Target, the Slr1568 protein from Synechocystis: MKPEFATVQAWEQADCLMQPALIRTIDHLRQGLESCPWRSRYEEVQEPIPGHRLILENEGQTYGVNIWDLCFQVCFANYQAQPFGDNLPENNQALAVEIDQDLFNDQGEVDWTKLDHKARHCVEVFLAALPTVGHS

Starting design, a 64-residue minibinder: RIEELLREIVRYFRRRPSKPARRAMRELMDYVREFASKGPSPKDYESLIVLLEEFLRFIKDVLR

A model of the two together, with the target as the first chain:
């Protein structure tokens, strides 16, 4: 799950994107979970890297996602977060990643508006993938 | 607890300020300020603590 970068420039770009991605992703999760029927909680983990994962529970089903994994999906053009849960298939994504260059303006600075929109989309996709209440 | 996390974040930020880090710190402080002004729910507190812990982890270790 740890991303690998082809150049020093890519690493520097990821470093610039991760702080905004954390802020916007967690805020969009907070807002999206307000209307979500699944019970939510965060738990601290040490693997694959130290951080937190979001846990969602409903009627004996468990789903979740690592917060850093969602942030990687925001920052990279070719990365999809790997949710976990009951009946989800294993996903073995390649670790070579490409920075989403759309997130930078002409001056090489982070475009916080575009990043915010992408973070919202990534959160919406994650929440939309959850089984709906009464899916049985 | 939040105050302690913020204090540590500021402490580590001062060691390696940069233009992107300064912008991110400003946005974080604006978020915390807005959070405090609205009478947050228990879930809002949980999300804020997670954000602050991960932000501190990032600036402290610097993801390499």
């Amino acid at each position: 799950m740890k991303p690998e970068f082809a150049t020093v420039q890519a690493w520097e770009q990821a470093d610039c994107l991760m702080q905004p991605a954390l802020i916007r992703t967690i805020d969009h999760l907070r807002q999206g979970l307000e209307s979500c029927p699944w019970r939510s909680r965060y738990e601290e983990v040490q693997e694959p890297i130290p951080g937190h994962r979001l846990i969602l529970e409903n009627e004996g089903q468990t789903y979740g996602v690592n917060i850093w994994d969602l942030c990687f999906q925001v920052c990279f053009a070719n990365y999809q977060a790997q949710p976990f849960g009951d009946n989800l298939p294993e996903n073995n994504q390649a670790l070579a990643v490409e920075i989403d260059q759309d997130l930078f303006n002409d001056q090489g600075e982070v475009d916080w508006t575009k990043l915010d929109h992408k973070a919202r989309h990534c959160v919406e996709v994650f929440l939309a993938a959850l089984p709906t209440v009464g899916h049985s | 607890r939040i105050e302690e996390l913020l204090r540590e974040i500021v402490r580590y930020f001062r060691r390696r300020p940069s233009k992107p880090a300064r912008r991110a710190m400003r946005e974080l402080m604006d978020y915390v300020r807005e959070f405090a002004s609205k009478g947050p729910s228990p879930k809002d507190y949980e999300s804020l603590i997670v954000l602050l812990e991960e932000f501190l982890r990032f600036i402290k270790d610097v993801l390499r």

Binder helices 2 and 3 covered a hydrophobic patch around target Leu22, Ile23 and Ile26, bordered by the target's aromatic Tyr42, His52, Trp68 and Trp112 and charged Arg30, Glu44 and Glu109. All structures and binding outcomes here were computed, and none was measured. Residues belong to the binder unless assigned to the target, and the parent is the best design so far.

## Leu51Trp and Arg64Trp

Leu51Trp with Arg64Trp was predicted to render the binder far less potent. Leu51 had sat against target Leu22, Ile23 and Ile26, while loop residue Arg64 only grazed target Trp11. The mutant could not be placed reliably, perhaps because tryptophan overfilled the space at 51.

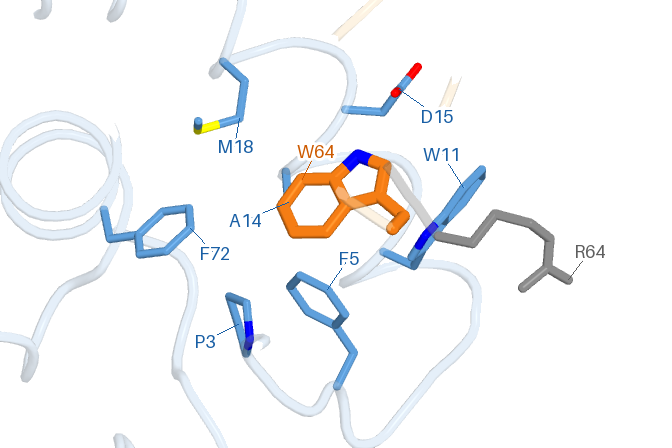
Arg64Trp near target Phe5, Trp11 and Phe72, with the old side chain gray, the new one orange and target residues blue. Only one of the repeated predictions is pictured each time, with dashes for its possible hydrogen bonds; the text follows the consensus of the predictions, so the two can differ.

## Ala21Leu and Phe35Ile

According to the structural model, Ala21Leu with Phe35Ile increased binding. On helix 2, Ile35 rested against target Arg30, where phenylalanine had made no lasting contact, while position 21 still only brushed target Gln19. Either mutation could have contributed, and the pair became the parent.

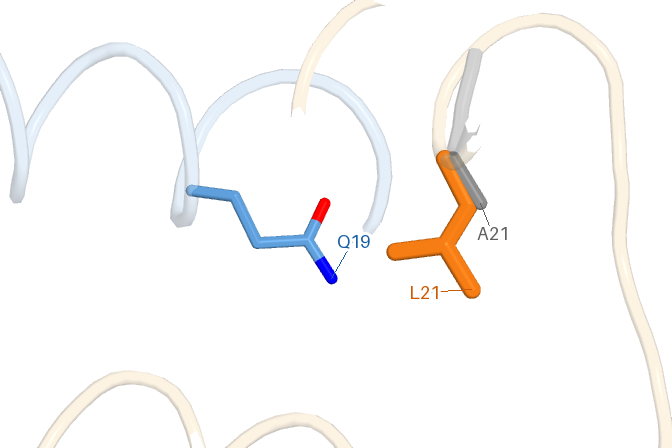
Ala21Leu beside target Gln19.

## Glu27Asp and Glu54Met

With Glu27Asp and Glu54Met, predicted recognition of the target continued about unaltered. Asp27 kept target Trp112 and added target Ile23. Met54 traded hydrogen bonds to target His52 and Trp68 for wider packing, and Arg57 lost its salt bridge to target Glu44. Gains and losses may have cancelled, and the parent stayed.

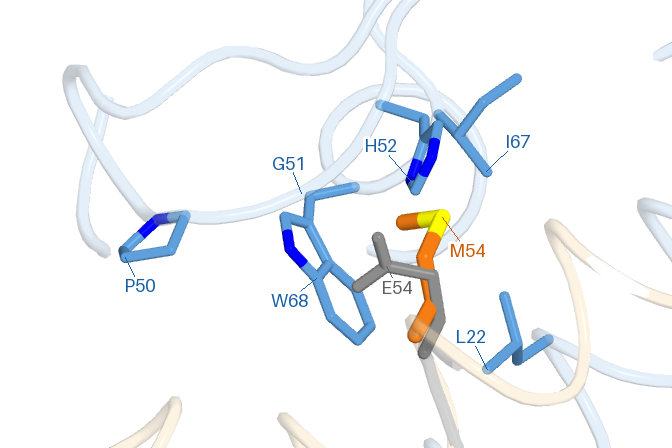
Glu54Met among target Leu22, His52, Ile67 and Trp68.

## Ile35Tyr and Val62Asn

Ile35Tyr with Val62Asn rendered the binder far less potent in the prediction. Position 35 left target Arg30, position 62 lost its faint touch on target Asp15, and the binder shifted. Neither new side chain found a stable partner.

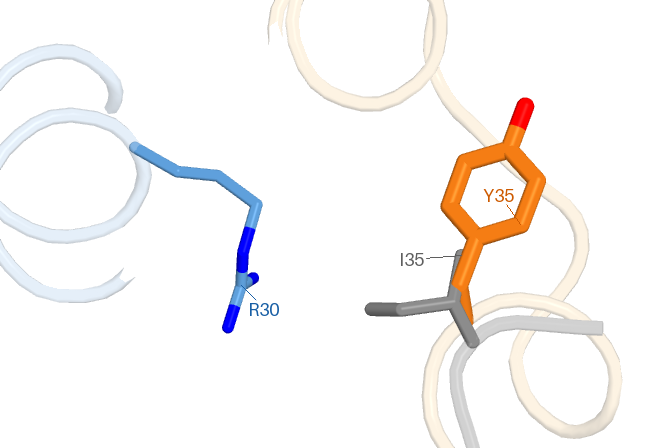
Ile35Tyr beside target Arg30.

## Leu51Glu

In the model, Leu51Glu greatly decreased binding. No dependable complex emerged. Putting a carboxylate where leucine had met target Leu22, Ile23 and Ile26 would probably bury an unpaired charge.

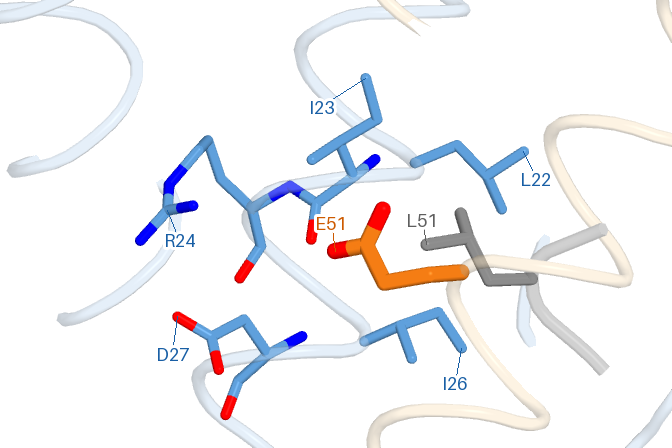
Leu51Glu laid onto the parent's pose, near target Leu22, Ile23 and Ile26.

## Arg57Tyr and Phe58Glu

With Arg57Tyr and Phe58Glu, predicted recognition deteriorated sharply. Arg57 had paired with target Glu44, and Phe58 had lain against target Asp15, Met18, Gln19 and Trp68. Removing a salt bridge and a packing ring together may explain why the mutant had no reliable placement.

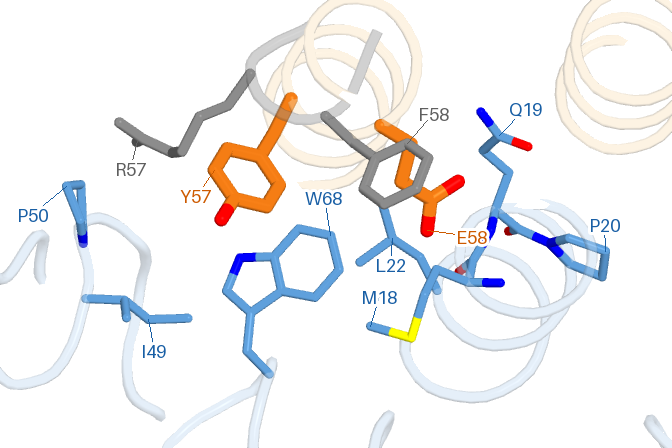
Arg57Tyr and Phe58Glu laid onto the parent's pose, near target Met18, Pro50 and Trp68.

## Ala24Tyr

Ala24Tyr was predicted to make the binder less potent. Alanine had made only glancing contacts, whereas tyrosine hydrogen-bonded to the backbone of target Cys16 and met target Gln19, Pro20 and Trp112. However, binder Pro20 came off target Cys16, and binder Glu34 approached the like-charged target Asp27, suggesting that the ring disturbed how helix 2 sat.

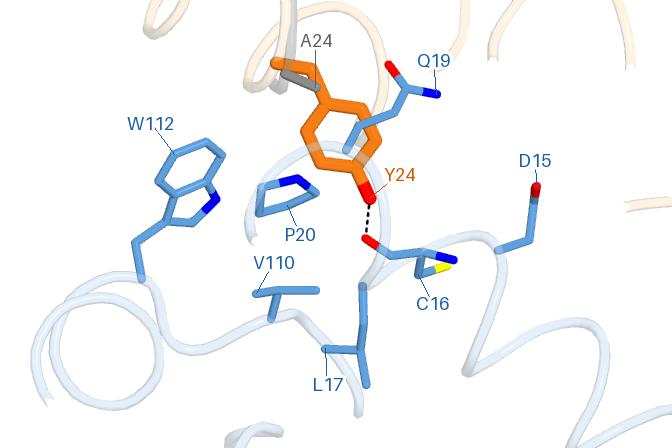
Ala24Tyr among target Cys16, Gln19, Pro20 and Trp112.

## Phe58Trp

According to the model, Phe58Trp increased binding. The larger ring kept target Met18 and exchanged its other partners for target Leu22 and Phe72, while Leu28 and Phe55 gained packing against target Ile23. Tryptophan probably filled this largely hydrophobic surface better, and the mutant became the parent.

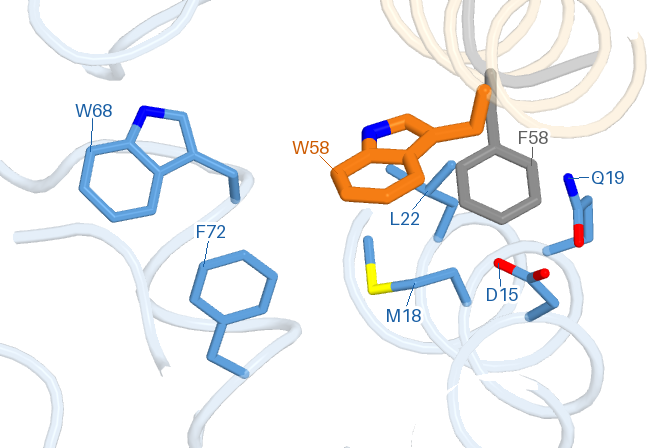
Phe58Trp among target Met18, Leu22, Trp68 and Phe72.

## Ile59Gln and Val62Phe

With Ile59Gln and Val62Phe, predicted recognition improved greatly. In the terminal loop, Val62 had leaned on target Asp15, whereas Phe62 reached target Ile49, Pro50 and Trp68. Position 59 still only skimmed target Gln19. The new hydrophobic packing was a plausible cause, although it was not tested alone. Both mutations were carried forward.

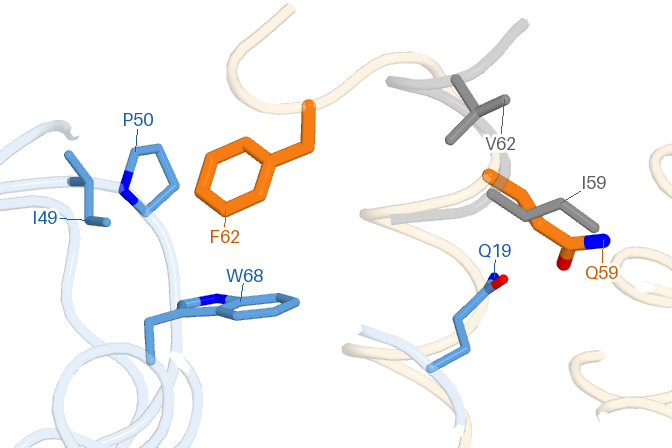
Val62Phe and Ile59Gln near target Gln19, Ile49, Pro50 and Trp68, with the old binder laid onto the new pose.

## Ala24Pro and Arg64Phe

Ala24Pro with Arg64Phe was computed to render the binder far less potent. Position 64 moved from target Trp11 to target Lys2, Pro3, Phe5 and Phe72, and Pro24 added target Trp112, but Lys19 lost its salt bridge to target Glu109. Proline lacks a backbone amide hydrogen and may have distorted helix 2.

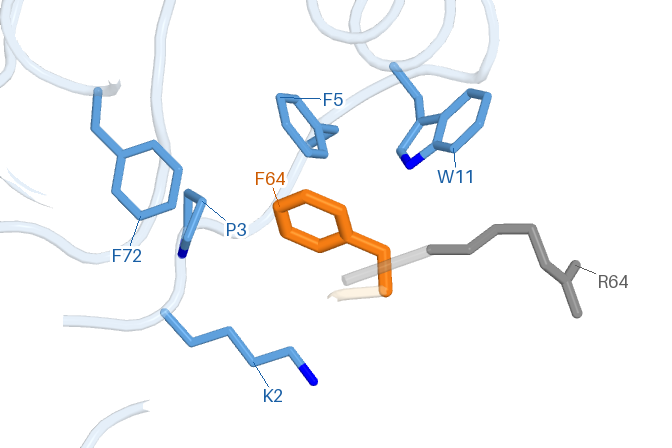
Arg64Phe among target Lys2, Pro3, Phe5, Trp11 and Phe72.

## Arg57Asp and Leu63Ile

In the model, Arg57Asp with Leu63Ile strongly decreased binding. Aspartate reversed the charge that had paired with target Glu44, and Ile63 gave up leucine's packing against target Lys2, Pro3 and Phe72. Either loss could have mattered.

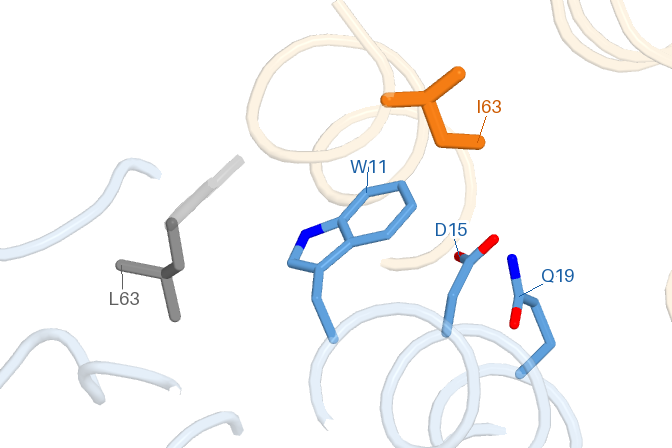
Leu63Ile near target Trp11, Asp15 and Gln19, with the old binder laid onto the new pose.

## Lys19Tyr

With Lys19Tyr, predicted recognition deteriorated. Lysine had formed a salt bridge with target Glu109, which the neutral tyrosine scarcely reached. No other contact changed, so the lost charge pair was the likely cause.

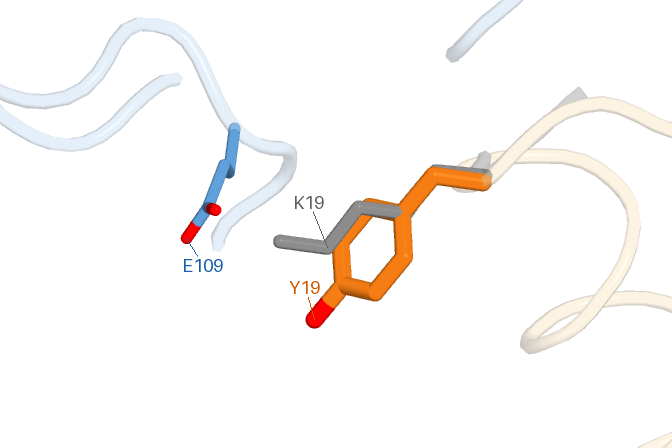
Lys19Tyr beside target Glu109.

## Arg23Glu and Leu28Pro

Arg23Glu with Leu28Pro left the binder far less potent in the prediction. Arg23 had lain on target Trp112, whereas Glu23 brought a negative charge near target Glu109, and the Lys19 salt bridge disappeared. Pro28 still met target Ile23 but may have bent helix 2.

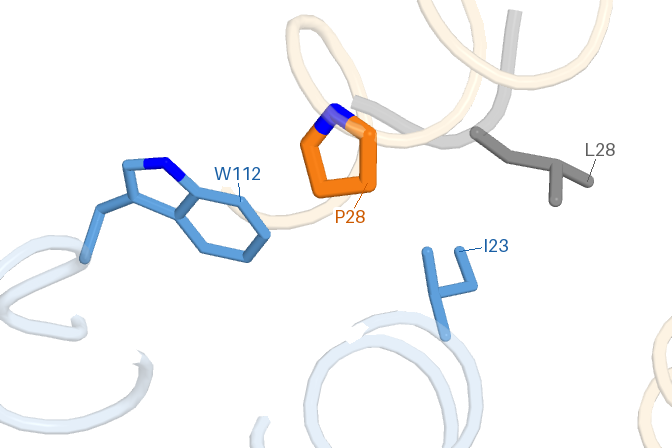
Leu28Pro near target Ile23 and Trp112, with the old binder laid onto the new pose.

## Glu46Ile and Arg57Gln

According to the model, Glu46Ile with Arg57Gln greatly decreased binding. Isoleucine could not keep glutamate's hydrogen bond to the backbone of target Tyr42, and Gln57 rested on target Trp68 instead of pairing with target Glu44. Helix 3 thus lost polar contacts toward both ends.

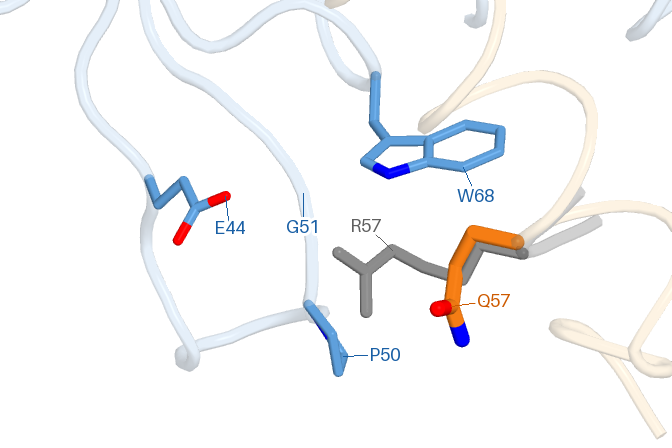
Arg57Gln near target Glu44, Pro50 and Trp68.

## Glu53Trp

With Glu53Trp, predicted recognition deteriorated severely. Tryptophan removed a negative charge near target Glu44 and still touched target His52, but no longer hydrogen-bonded to it. The binder shifted and helix 2 lost several contacts, possibly to accommodate the bulky ring.

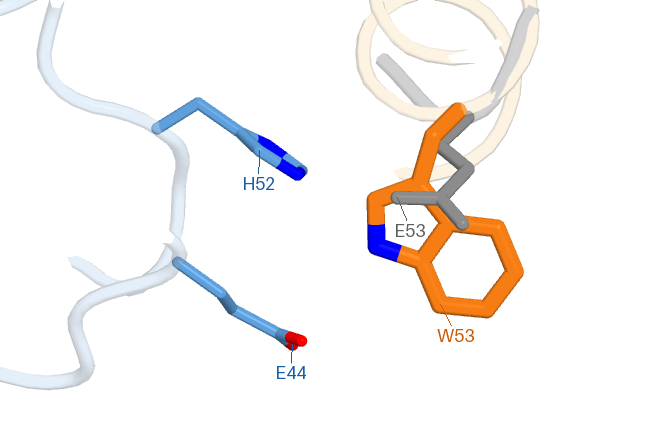
Glu53Trp beside target Glu44 and His52.

## Ser47Asp and Gln59Asp

Ser47Asp with Gln59Asp was predicted to render the binder far less potent. Both positions had made only light contact. Asp47 now met target Arg30 and Asp59 hydrogen-bonded to target Gln19, but Asp44 lost its salt bridge to that arginine and Lys43 its bond to target Ser40. The new contacts may have displaced more useful ones.

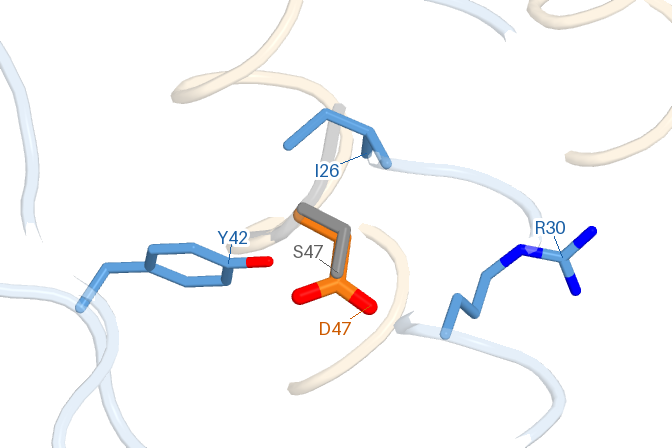
Ser47Asp among target Ile26, Arg30 and Tyr42.

## Leu52Ile and Glu53Ala

In the model, Leu52Ile with Glu53Ala decreased binding. Position 52 had no persistent target contact before or after, while Ala53 gave up the hydrogen bond and most packing with target His52. As with Glu53Trp, this suggested that glutamate was useful despite the nearby target Glu44.

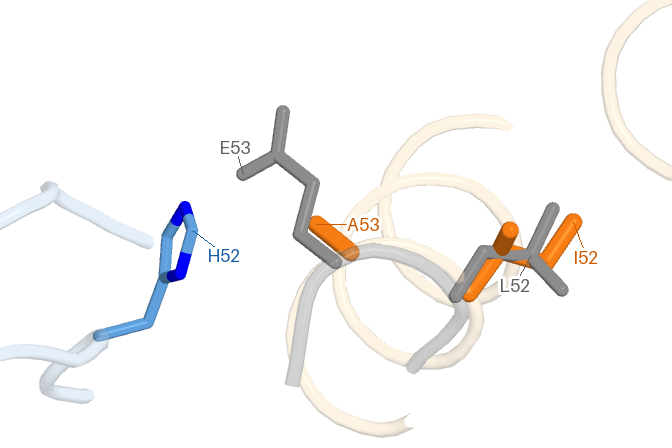
Glu53Ala and Leu52Ile with target His52.

## Leu28Pro and Gln59Asn

With Leu28Pro and Gln59Asn, predicted recognition fell steeply. Leu28 had covered target Ile23, whereas Gln59 had hardly engaged target Gln19. The mutant found no trustworthy pose, plausibly because proline disrupted helix 2.

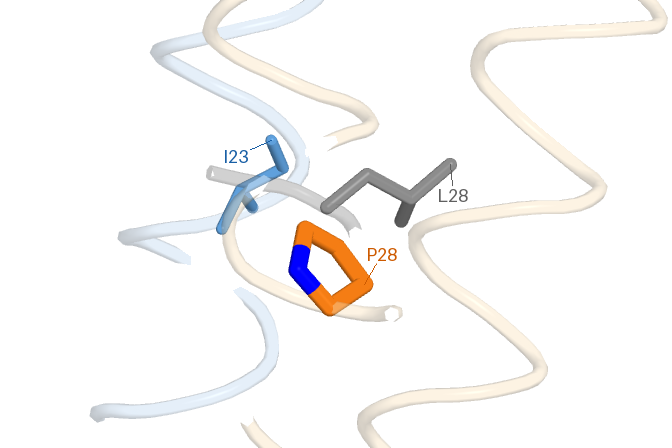
Leu28Pro laid onto the parent's pose, beside target Ile23.

## Glu46Trp and Arg57Ala

Glu46Trp with Arg57Ala was computed to make the binder far less potent. Trp46 lost glutamate's hold on target Arg41 and Tyr42, and Ala57 lost arginine's on target Glu44 and Pro50. Neither side chain replaced the polar interaction it removed.

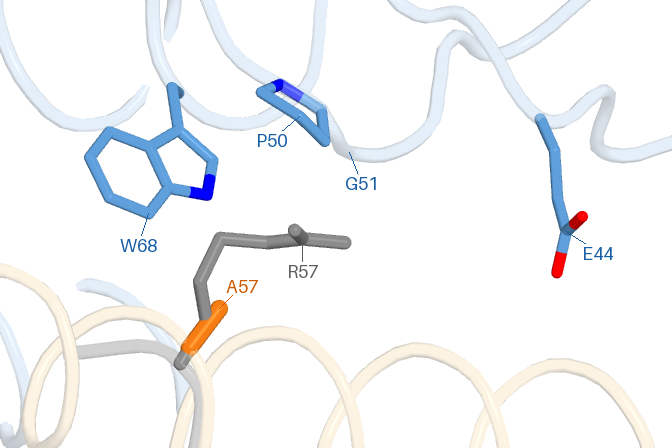
Arg57Ala near target Glu44, Pro50 and Trp68.

## The resulting design

The best design carried Ala21Leu, Phe35Ile, Phe58Trp, Ile59Gln and Val62Phe, and was predicted to bind far better than the start, with a confidently modelled interface.

Its sequence: RIEELLREIVRYFRRRPSKPLRRAMRELMDYVREIASKGPSPKDYESLIVLLEEFLRWQKDFLR

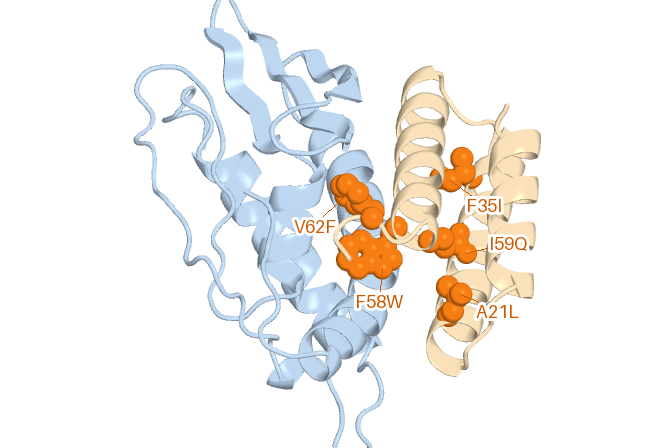
The whole final complex, with the target pale blue, the binder pale orange and side chains that differ from the start as orange spheres.

The predictions favored a hydrophobic core with leucine at 51 against target Leu22, Ile23 and Ile26, and tryptophan at 58, which in the final complex lay against target Met18, Gln19 and Trp68 and hydrogen-bonded to target Asp15. They also favored Phe62 against target Ile49, Pro50 and Trp68, and Ile35 against target Arg30, though each arrived with a second mutation.

Around that core, they favored a positive Lys19 opposite target Glu109 and a hydrogen-bonding Glu53 at target His52. Paired mutations supported keeping Glu46 at the backbone of target Tyr42 and Arg57 at target Glu44 and Pro50, although one mutant lost that salt bridge without net cost. They disfavored charge or, probably, bulk at 51, large rings at 24 and 53, and pairs that put proline in helix 2 or new acids at 23, 47 and 59.